# Editing a minibinder against ribosomal protein bL25

The target is the bacterial large ribosomal subunit protein bL25.

Target sequence: MVDVITIPATLRTEFGKGYARRVRANDKIPAVIYGHGAEPLHVILPGHEMMLASRNSNAVLDINVDGEGHLAMIKEVQRHAVRPEILHIDLLTVRRGERVEVEIPVHVEGEVAPTAIHNVEENVLVVEADALKVPEYLTVDITDLEVGEHVYAKDVTLPGNVTLVSDPELLVVNVSEPVEQDLGEESETEEEGAEGEKPAESTGEEPGDDE

Starting binder: PPYMTEERYREIVAMARRFAREHGESPIALGMVHSLLVFRYDTGDLDYVIARLRRLAREGEISPELARFVIRRLRQ

The two are predicted to dock like this:
């Protein structure tokens, strides 16, 4: 059983720009807890603890509201458009044994074969998992994959009772041939002759006649 | 005005709750609406809330009827 982090909270009784701004000035964040037939519950959360928890979007928290515990996941984080400030948090209640659909980051490990390069086409997959057993990330090992040995969502190893929801044919890692222009100097055929050109920057160019 | 009175906020919350009950909306849909209503009240950002309500309806998280009902009340 995964240990669930307890977050102390208080019932929110005042609302509006002045109150909400004062709450955030005191390192607290307004939030709402909802789900499973209960009326929405407006609470005030400790800002520092929630800022850390928001980095793991799949975390389940035990929100203790004046002595009453609520298991919840972060459903949404409302942020200021300009300033790096969390303005409000949505918490969706979960029950033990409940399965949820979540997005899980994909981490690529290893190096493809020397003749190939890779490009990560999708950095998340949608899966269904037990709410209390959601992995923090999925690992894809690309070691020694050769040109054309792509990785699709169906090829990603899923732990335990995790079930893929994303399209099984979704391309996750593309393994292809290196682009030689990007590996060396572009030499070539620009007009100006000698082409063997130069080392640093090259986008395949068109201009030859701009001089 | 960019902000609403507390009285108007509570009125819209009550109307949304009654609408959701009468039309059989899920508790999660009502919770999302409550979250956006308090966000509107706390920040005054009507455009953000309208955009989010429309997105939730397109994604099937709330009914289009609930979204339209709430948006109409916010614009009054």
């Amino acid at each position: 059983m995964v240990d669930v982090i307890t977050i102390p909270a208080t019932l929110r009784t005042e609302f509006g720009k002045g109150y909400a701004r004062r709450v955030r000035a005191n390192d607290k964040i307004p939030a709402v807890i909802y789900g499973h037939g209960a009326e929405p519950l407006h609470v005030i959360l400790p800002g520092h603890e929630m800022m850390l928890a928001s980095r793991n979007s799949n975390a389940v928290l035990d929100i203790n509201v004046d002595g009453e515990g609520h298991l919840a996941m972060i459903k949404e984080v409302q942020r200021h458009a300009v300033r790096p400030e969390i303005l409000h948090i949505d918490l969706l209640t979960v029950r033990r044994g409940e399965r949820v659909e979540v997005e899980i980051p994909v981490h690529v490990e290893g190096e493809v074969a020397p003749t190939a390069i890779h490009n990560v086409e999708e950095n998340v997959l949608v899966v269904e998992a037990d709410a209390l057993k959601v992995p923090e990330y999925l690992t894809v090992d690309i070691t020694d994959l050769e040109v054309g040995e792509h990785v699709y969502a169906k090829d990603v190893t899923l732990p335990g009772n995790v079930t893929l929801v994303s399209d099984p044919e979704l391309l996750v890692v593309n393994v292809s041939e290196p682009v030689e222009q990007d590996l060396g100097e572009e030499s070539e055929t620009e007009e100006e002759g000698a082409e063997g050109e130069k080392p640093a920057e090259s986008t395949g160019e068109e201009p030859g006649d701009d001089e | 005005p960019p902000y609403m009175t507390e009285e108007r906020y509570r009125e819209i919350v009550a109307m949304a709750r009654r609408f959701a009950r009468e039309h059989g909306e899920s508790p999660i849909a009502l919770g999302m609406v409550h979250s956006l209503l308090v966000f509107r009240y706390d920040t005054g950002d009507l455009d953000y809330v309208i955009a989010r309500l429309r997105r939730l309806a397109r994604e099937g998280e709330i009914s289009p009827e609930l979204a339209r009902f709430v948006i109409r009340r916010l614009r009054q």

Every structure and effect on binding here is a computational prediction, not a measurement.

## 1. Mutant I28T, F39Y, Y41H, F69A

Problem: Binder Ile28 touches target Leu92, Phe39 meets target Gln78 and Leu87, and Tyr41 covers target Phe15 and Gly16. Binder Phe69 has no steady partner. Are these gain-of-affinity edits?

Solution: No, predicted affinity falls sharply, and the starting design remains the incumbent. No reliable pose emerges. Lost hydrophobic packing may contribute, but no single edit can be blamed.

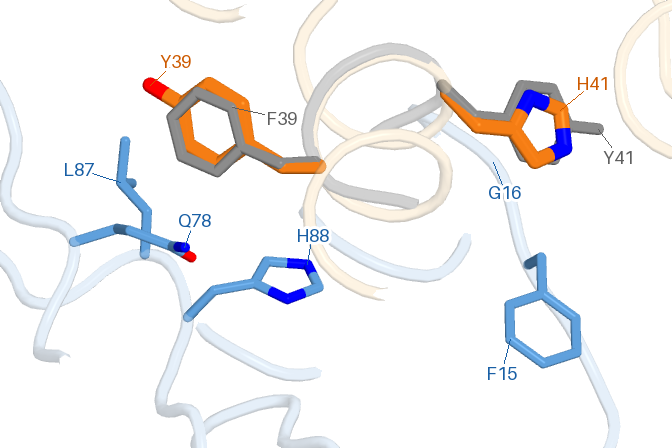
F39Y and Y41H near target Phe15, Gly16, Gln78 and Leu87, with old side chains gray, new ones orange and target residues blue. Here and below, any dashes link polar atoms that lie close in one sampled model; the discussion ignores those that don't recur across predictions.

## 2. Mutant M32Y

Problem: Binder Met32, in helix 2, lies against target Tyr34 and Lys75. Is M32Y worth pursuing for binding?

Solution: No, it is predicted to bind far worse, with no dependable placement. A rigid ring probably fits poorly where flexible methionine can adapt.

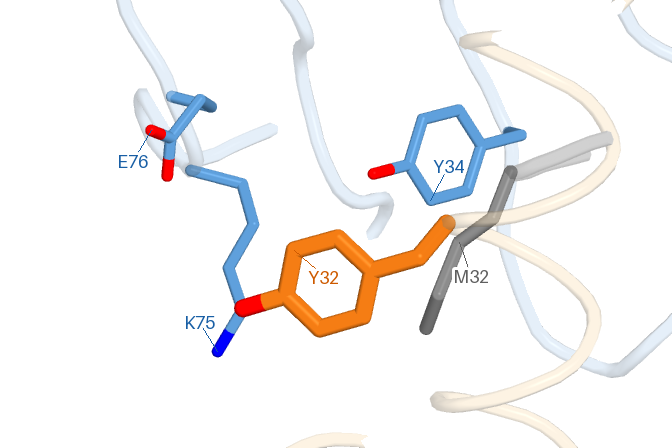
M32Y beside target Tyr34, Lys75 and Glu76.

## 3. Mutant Y41K

Problem: Binder Tyr41, in helix 2, rests on target Phe15 and Gly16. Does Y41K leave binding unchanged?

Solution: No, predicted binding drops steeply and the pose becomes uncertain. Lysine's positive charge may be unwelcome near target Arg12 and Lys17.

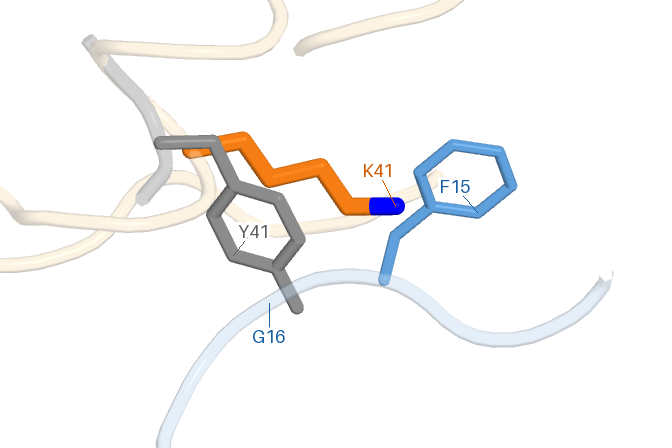
Y41K beside target Phe15 and Gly16.

## 4. Mutant L30Y, L36F, F39A, R52W

Problem: Binder Leu30 has no steady contact, Leu36 grazes target Gln78, Phe39 meets target Gln78 and Leu87, and Arg52 forms a salt bridge with target Glu76. Do these edits gain affinity?

Solution: No, they greatly reduce predicted affinity. No convincing complex forms, plausibly because an aromatic contact and a charge pair are removed together.

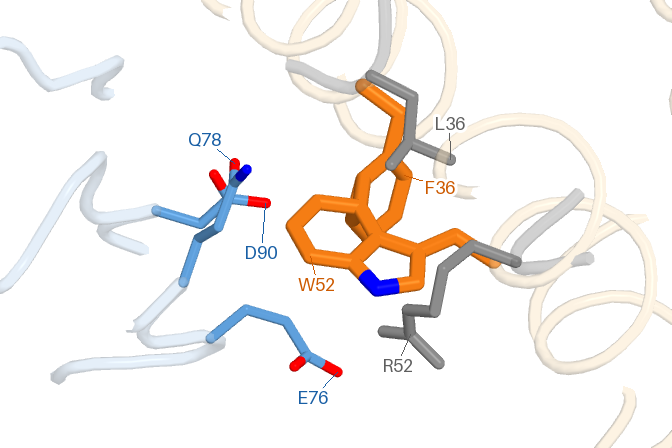
R52W and L36F near target Glu76, Gln78 and Asp90.

## 5. Mutant I28R, G31F, V38Y, R52K

Problem: Binder Ile28 touches target Leu92, Gly31 skims target Tyr34 and Pro40, Val38 meets target Phe15 and His42, and Arg52 pairs with target Glu76. Is this mutant worth pursuing?

Solution: No, its computed binding is far worse and its position unresolved. The larger side chains may crowd the binding face of helix 2.

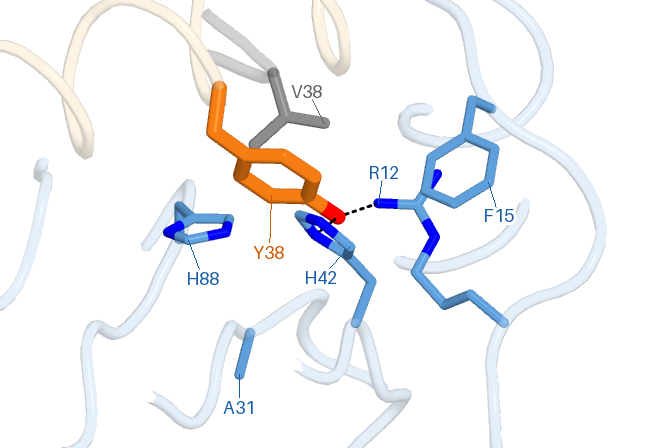
V38Y among target Phe15, His42 and His88.

## 6. Mutant S35F

Problem: Binder Ser35, midway along helix 2, hydrogen-bonds to Asp90 on a target strand. Does S35F leave binding unchanged?

Solution: No, predicted binding goes down. The ring settles against target Val32, His88 and Asp90, and the binder shifts. It gains salt bridges to target Asp90 and Glu76, but loses the one from its Arg17 to target Glu39, along with packing against target Leu92 and Pro40. Making room for the ring apparently costs more than it returns.

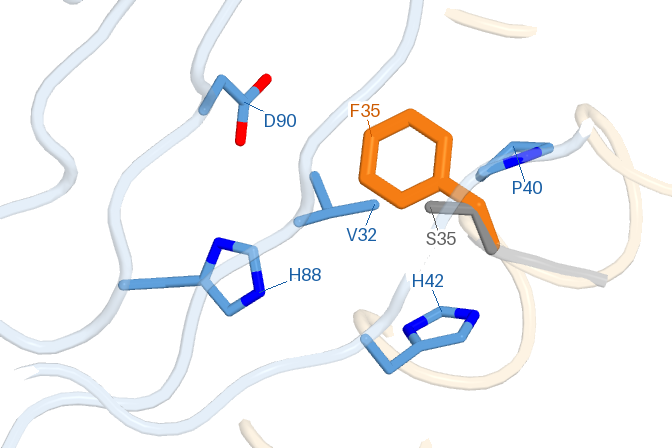
S35F near target Val32, His88 and Asp90, with the old binder laid onto the new pose.

## 7. Mutant R10D, F39Y, D42N, Y48F

Problem: Binder Arg10 grazes target Phe15, Phe39 meets target Gln78 and Leu87, and Tyr48 hydrogen-bonds to target Gln78. Binder Asp42 pairs with target Arg12, bonds to the target's Gly16 backbone and touches its Ala20. Is this a gain-of-affinity combination?

Solution: No, modelled affinity is much lower. With no trustworthy structure, contacts cannot show which edit matters.

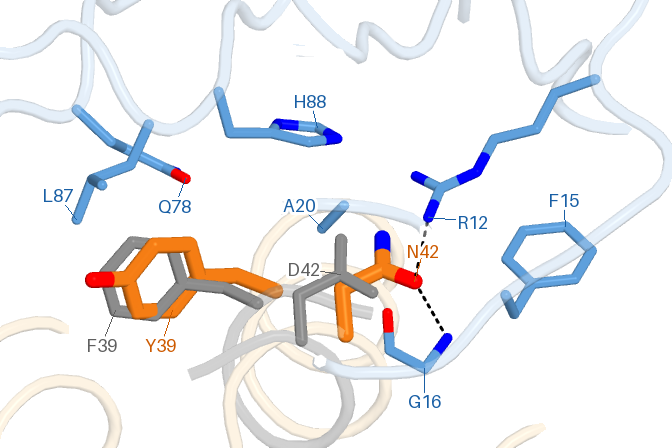
D42N and F39Y near target Arg12, Gly16, Gln78 and Leu87.

## 8. Mutant S35R

Problem: Binder Ser35 hydrogen-bonds to the acidic target Asp90. Is S35R worth pursuing for binding?

Solution: No, it is predicted to bind far worse and finds no clear pose. Arginine could in principle pair with aspartate, but this result and S35F suggest there is little room here.

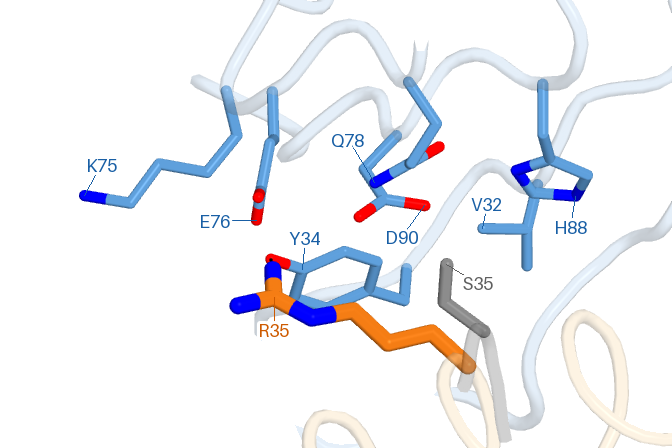
S35R near target Tyr34, His88 and Asp90.

## 9. Mutant R10Q, P27S, Y41A, D42N

Problem: Binder Arg10 brushes target Phe15, Pro27 touches target Gly37, Tyr41 covers target Phe15 and Gly16, and Asp42 engages target Arg12, Gly16 and Ala20. Do these edits leave binding unchanged?

Solution: Yes, predicted binding is about the same, so the incumbent stays. Binder Ser27 hydrogen-bonds to the target backbone at His36 and Gly37, and Ala41 still touches target Phe15. Binder Asn42 keeps its bond to target Gly16 but loses the salt bridge. Gains and losses may cancel.

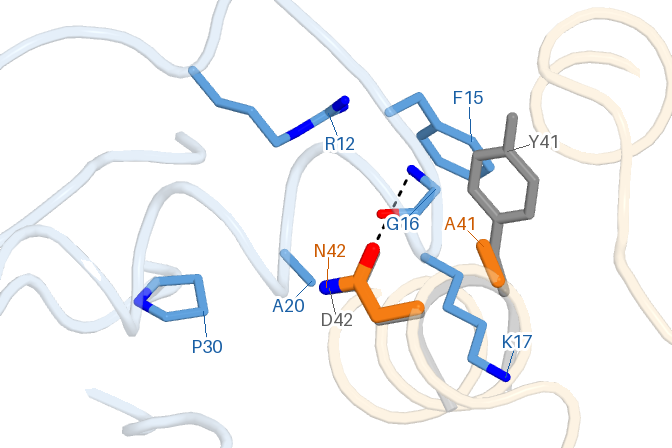
D42N and Y41A near target Arg12, Phe15, Gly16 and Ala20.

## 10. Mutant Y9L

Problem: Binder Tyr9, in helix 1, only just reaches target His42. Is Y9L a gain-of-affinity substitution?

Solution: Yes, predicted affinity improves, making this mutant the incumbent. Leucine itself has no steady target contact. However, binder His34 now hydrogen-bonds to target His42, Phe39 reaches target His88, and Asp42 bonds backbone to backbone with target Lys17, though binder Tyr3 loses its packing there. Removing the ring may let helix 2 settle better.

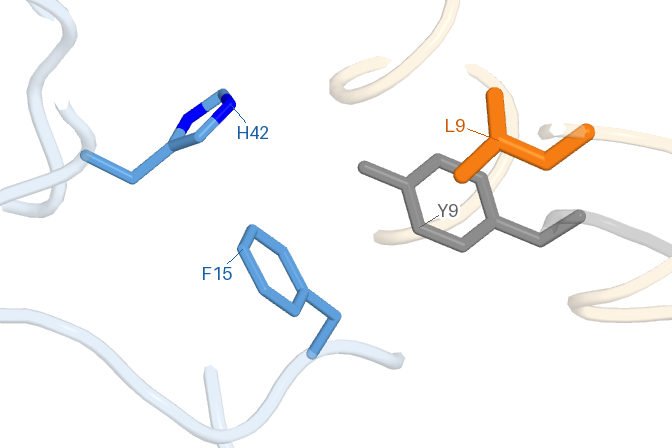
Y9L near target Phe15 and His42.

## 11. Mutant I28T

Problem: Binder Ile28, early in helix 2, leans on target Leu92. Is adding I28T worth pursuing?

Solution: Not for binding, which is predicted to be about unchanged, so the edit is dropped. Threonine only skims target Tyr34, Lys75 and Leu92, and binder His34 loses its bond to target His42. Close packing at position 28 seems dispensable.

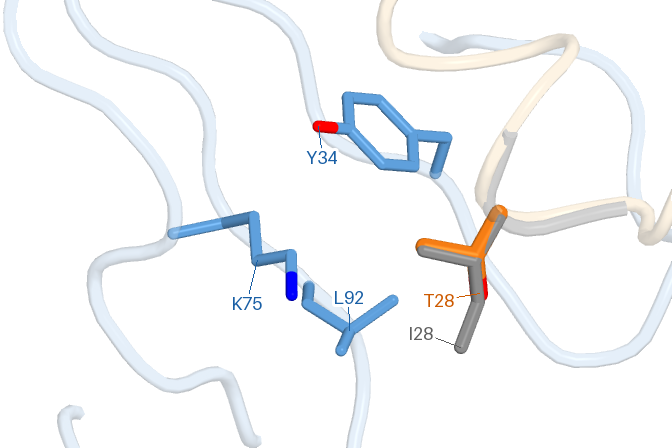
I28T near target Tyr34, Lys75 and Leu92.

## 12. Mutant D42Y, T43W, Y48T, R52T

Problem: Binder Asp42 engages target Arg12, Gly16, Lys17 and Ala20, while Thr43 grazes target Lys17. In binder helix 3, Tyr48 and Arg52 hydrogen-bond to target Gln78, and Arg52 pairs with target Glu76. Is binding unchanged by these edits?

Solution: No, computed binding falls heavily, without a credible pose. Removing salt bridges from both helices is a possible cause.

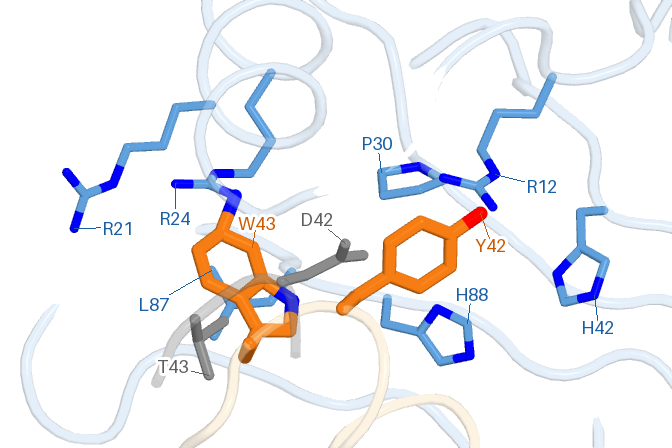
D42Y and T43W near target Arg12, Arg21, Arg24 and Leu87.

## 13. Mutant G31I, L36S, Y41T, Y48S

Problem: Binder Gly31 skims target Tyr34, and Tyr41 covers target Phe15 and Gly16. Binder Leu36 brushes target Gln78, to which binder Tyr48 hydrogen-bonds. Do these edits raise affinity?

Solution: No, expected affinity is far lower and the arrangement unclear. Bulk at position 31 may obstruct docking, while the smaller replacements may weaken packing.

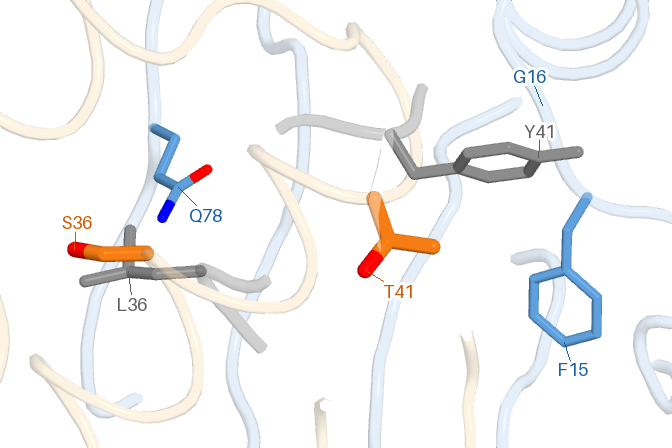
Y41T and L36S near target Phe15, Gly16 and Gln78.

## 14. Mutant Y3N, L9F, P27S, M32Q

Problem: In the incumbent, Tyr3 and Leu9 lack steady contacts, Pro27 grazes target Gly37, and Met32 lies against target Tyr34, Lys75 and Glu76. Is this mutant worth pursuing?

Solution: Yes, it is predicted to bind better, and all four edits enter the incumbent. Binder Asn3 hydrogen-bonds to target Lys17, Phe9 meets target Phe15, and Gln32 keeps contact with target Tyr34. Binder Ser27, which unlike proline can donate hydrogen bonds, bonds to the target backbone at His36 and Gly37.

The pose shifts, adding a bond from binder Ser35 to target His88 and giving up the contacts gained with Y9L. A better grip on the target's loops may explain the improvement, though no edit is isolated.

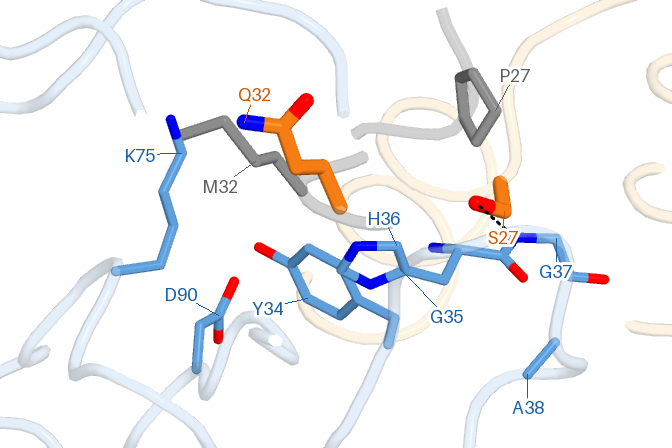
P27S and M32Q near target Tyr34, His36, Gly37 and Lys75.

## 15. Mutant S27N, I28K, S35N, V38N

Problem: Binder Ser27 holds the target loop from Gly35 to Gly37, Ile28 touches target Tyr34 and Leu92, Ser35 bonds to target His88 and Asp90, and Val38 meets target Phe15. Do these edits leave binding unchanged?

Solution: No, predicted binding plunges, leaving no well-defined complex. Polar replacements may suit the hydrophobic contacts poorly, and asparagine may not reproduce serine's bonding geometry.

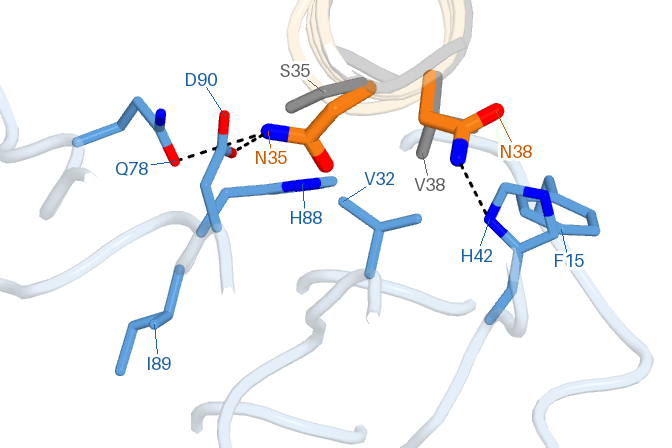
S35N and V38N near target Phe15, His88 and Asp90.

## 16. Mutant N3D, I28L, Q32P, D42A

Problem: Binder Asn3 bonds to target Lys17, Ile28 and Gln32 share target Tyr34, Ile28 also touches target Leu92, and Asp42 engages target Arg12, Gly16 and Ala20. Are these gain-of-affinity edits?

Solution: No, they sharply reduce computed affinity, and the binder cannot be placed reliably. Proline may disrupt helix 2, and alanine cannot make aspartate's polar contacts.

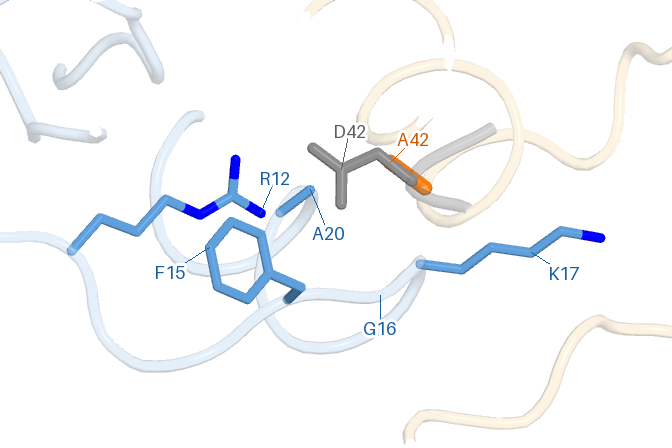
D42A near target Arg12, Gly16 and Ala20, with the mutant laid onto the incumbent's pose.

## 17. Mutant F9V, L30Y, S35R, Y41T

Problem: Binder Phe9 and Tyr41 share target Phe15, Tyr41 also covers target Gly16, Leu30 touches target Pro40, and Ser35 bonds to target His88 and Asp90. Is this combination worth pursuing?

Solution: No, it is expected to bind far worse, with its docking in doubt. S35R, damaging alone earlier, is a likely contributor.

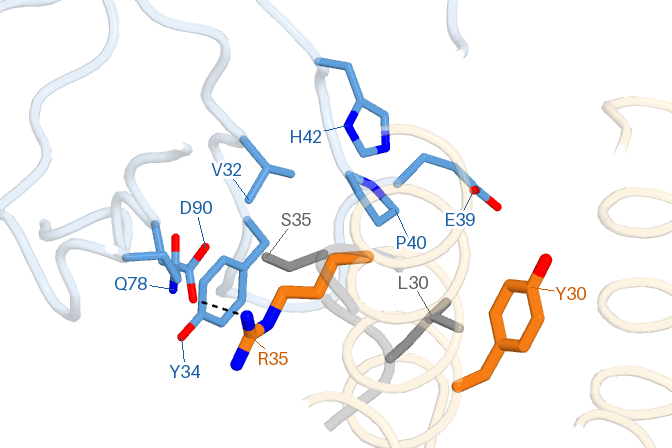
S35R and L30Y near target Tyr34, Pro40 and Asp90.

## 18. Mutant V38I, F39A, Y41L, D42R

Problem: Binder Val38 and Tyr41 rest on target Phe15, Phe39 meets target Gln78 and Leu87, and Asp42 pairs with target Arg12. Do these edits leave binding unchanged?

Solution: No, modelled binding is far weaker and no firm pose appears. Binder Arg42 may repel target Arg12, compounding the loss of aromatic packing.

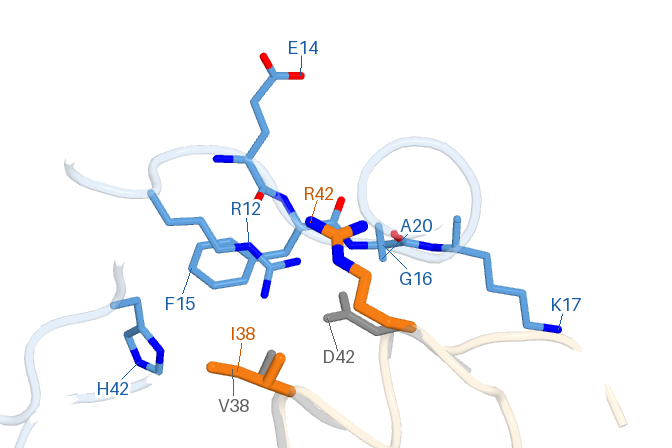
D42R and V38I near target Arg12, Phe15 and Lys17, with the mutant laid onto the incumbent's pose.

## What this target wants

The best design is mutant 14, predicted to bind far better than the start, with a confidently modelled interface. Its net edits are Y3N, Y9F, P27S and M32Q.

Final binder: PPNMTEERFREIVAMARRFAREHGESSIALGQVHSLLVFRYDTGDLDYVIARLRRLAREGEISPELARFVIRRLRQ

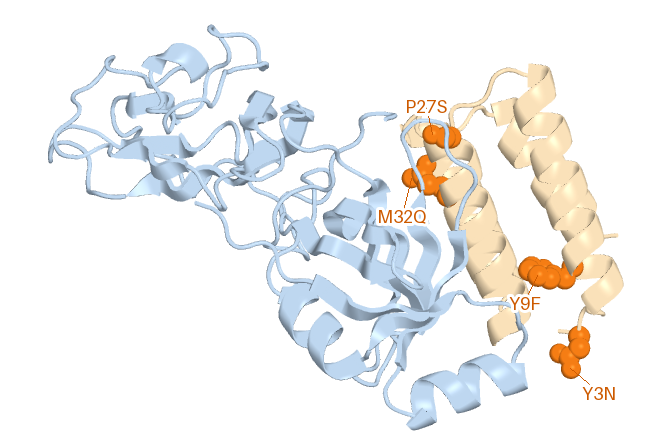
The final complex, with the target pale blue, the binder pale orange and side chains that differ from the start as orange spheres.

The predictions favor an interface built on binder helix 2, with small hydrogen-bonding side chains at position 35, facing target His88 and Asp90, and at position 27, facing the target's loop backbone. Hydrophobic packing surrounds them: binder Phe9, Val38 and Tyr41 gather around target Phe15, and binder Phe39 covers target Gln78 and Leu87. Position 32 suits a flexible methionine or glutamine against target Tyr34.

At the edges, the favored design matches polar partners: binder Asn3 with target Lys17, Asp42 with target Arg12, Arg52 with target Glu76, and Arg17 and Arg21 with target Glu39. None of these pairings is tested alone. There is also some predicted latitude, since the binder tolerates Thr28 and, in one combination, Ala41 and Asn42.

The predictions argue against bulk at binder position 35, tyrosine at 32 and lysine at 41. Less certainly, because the evidence comes from combined edits, they disfavor replacing Phe39, enlarging Gly31, putting proline in the middle of helix 2 or reversing the charge at 42.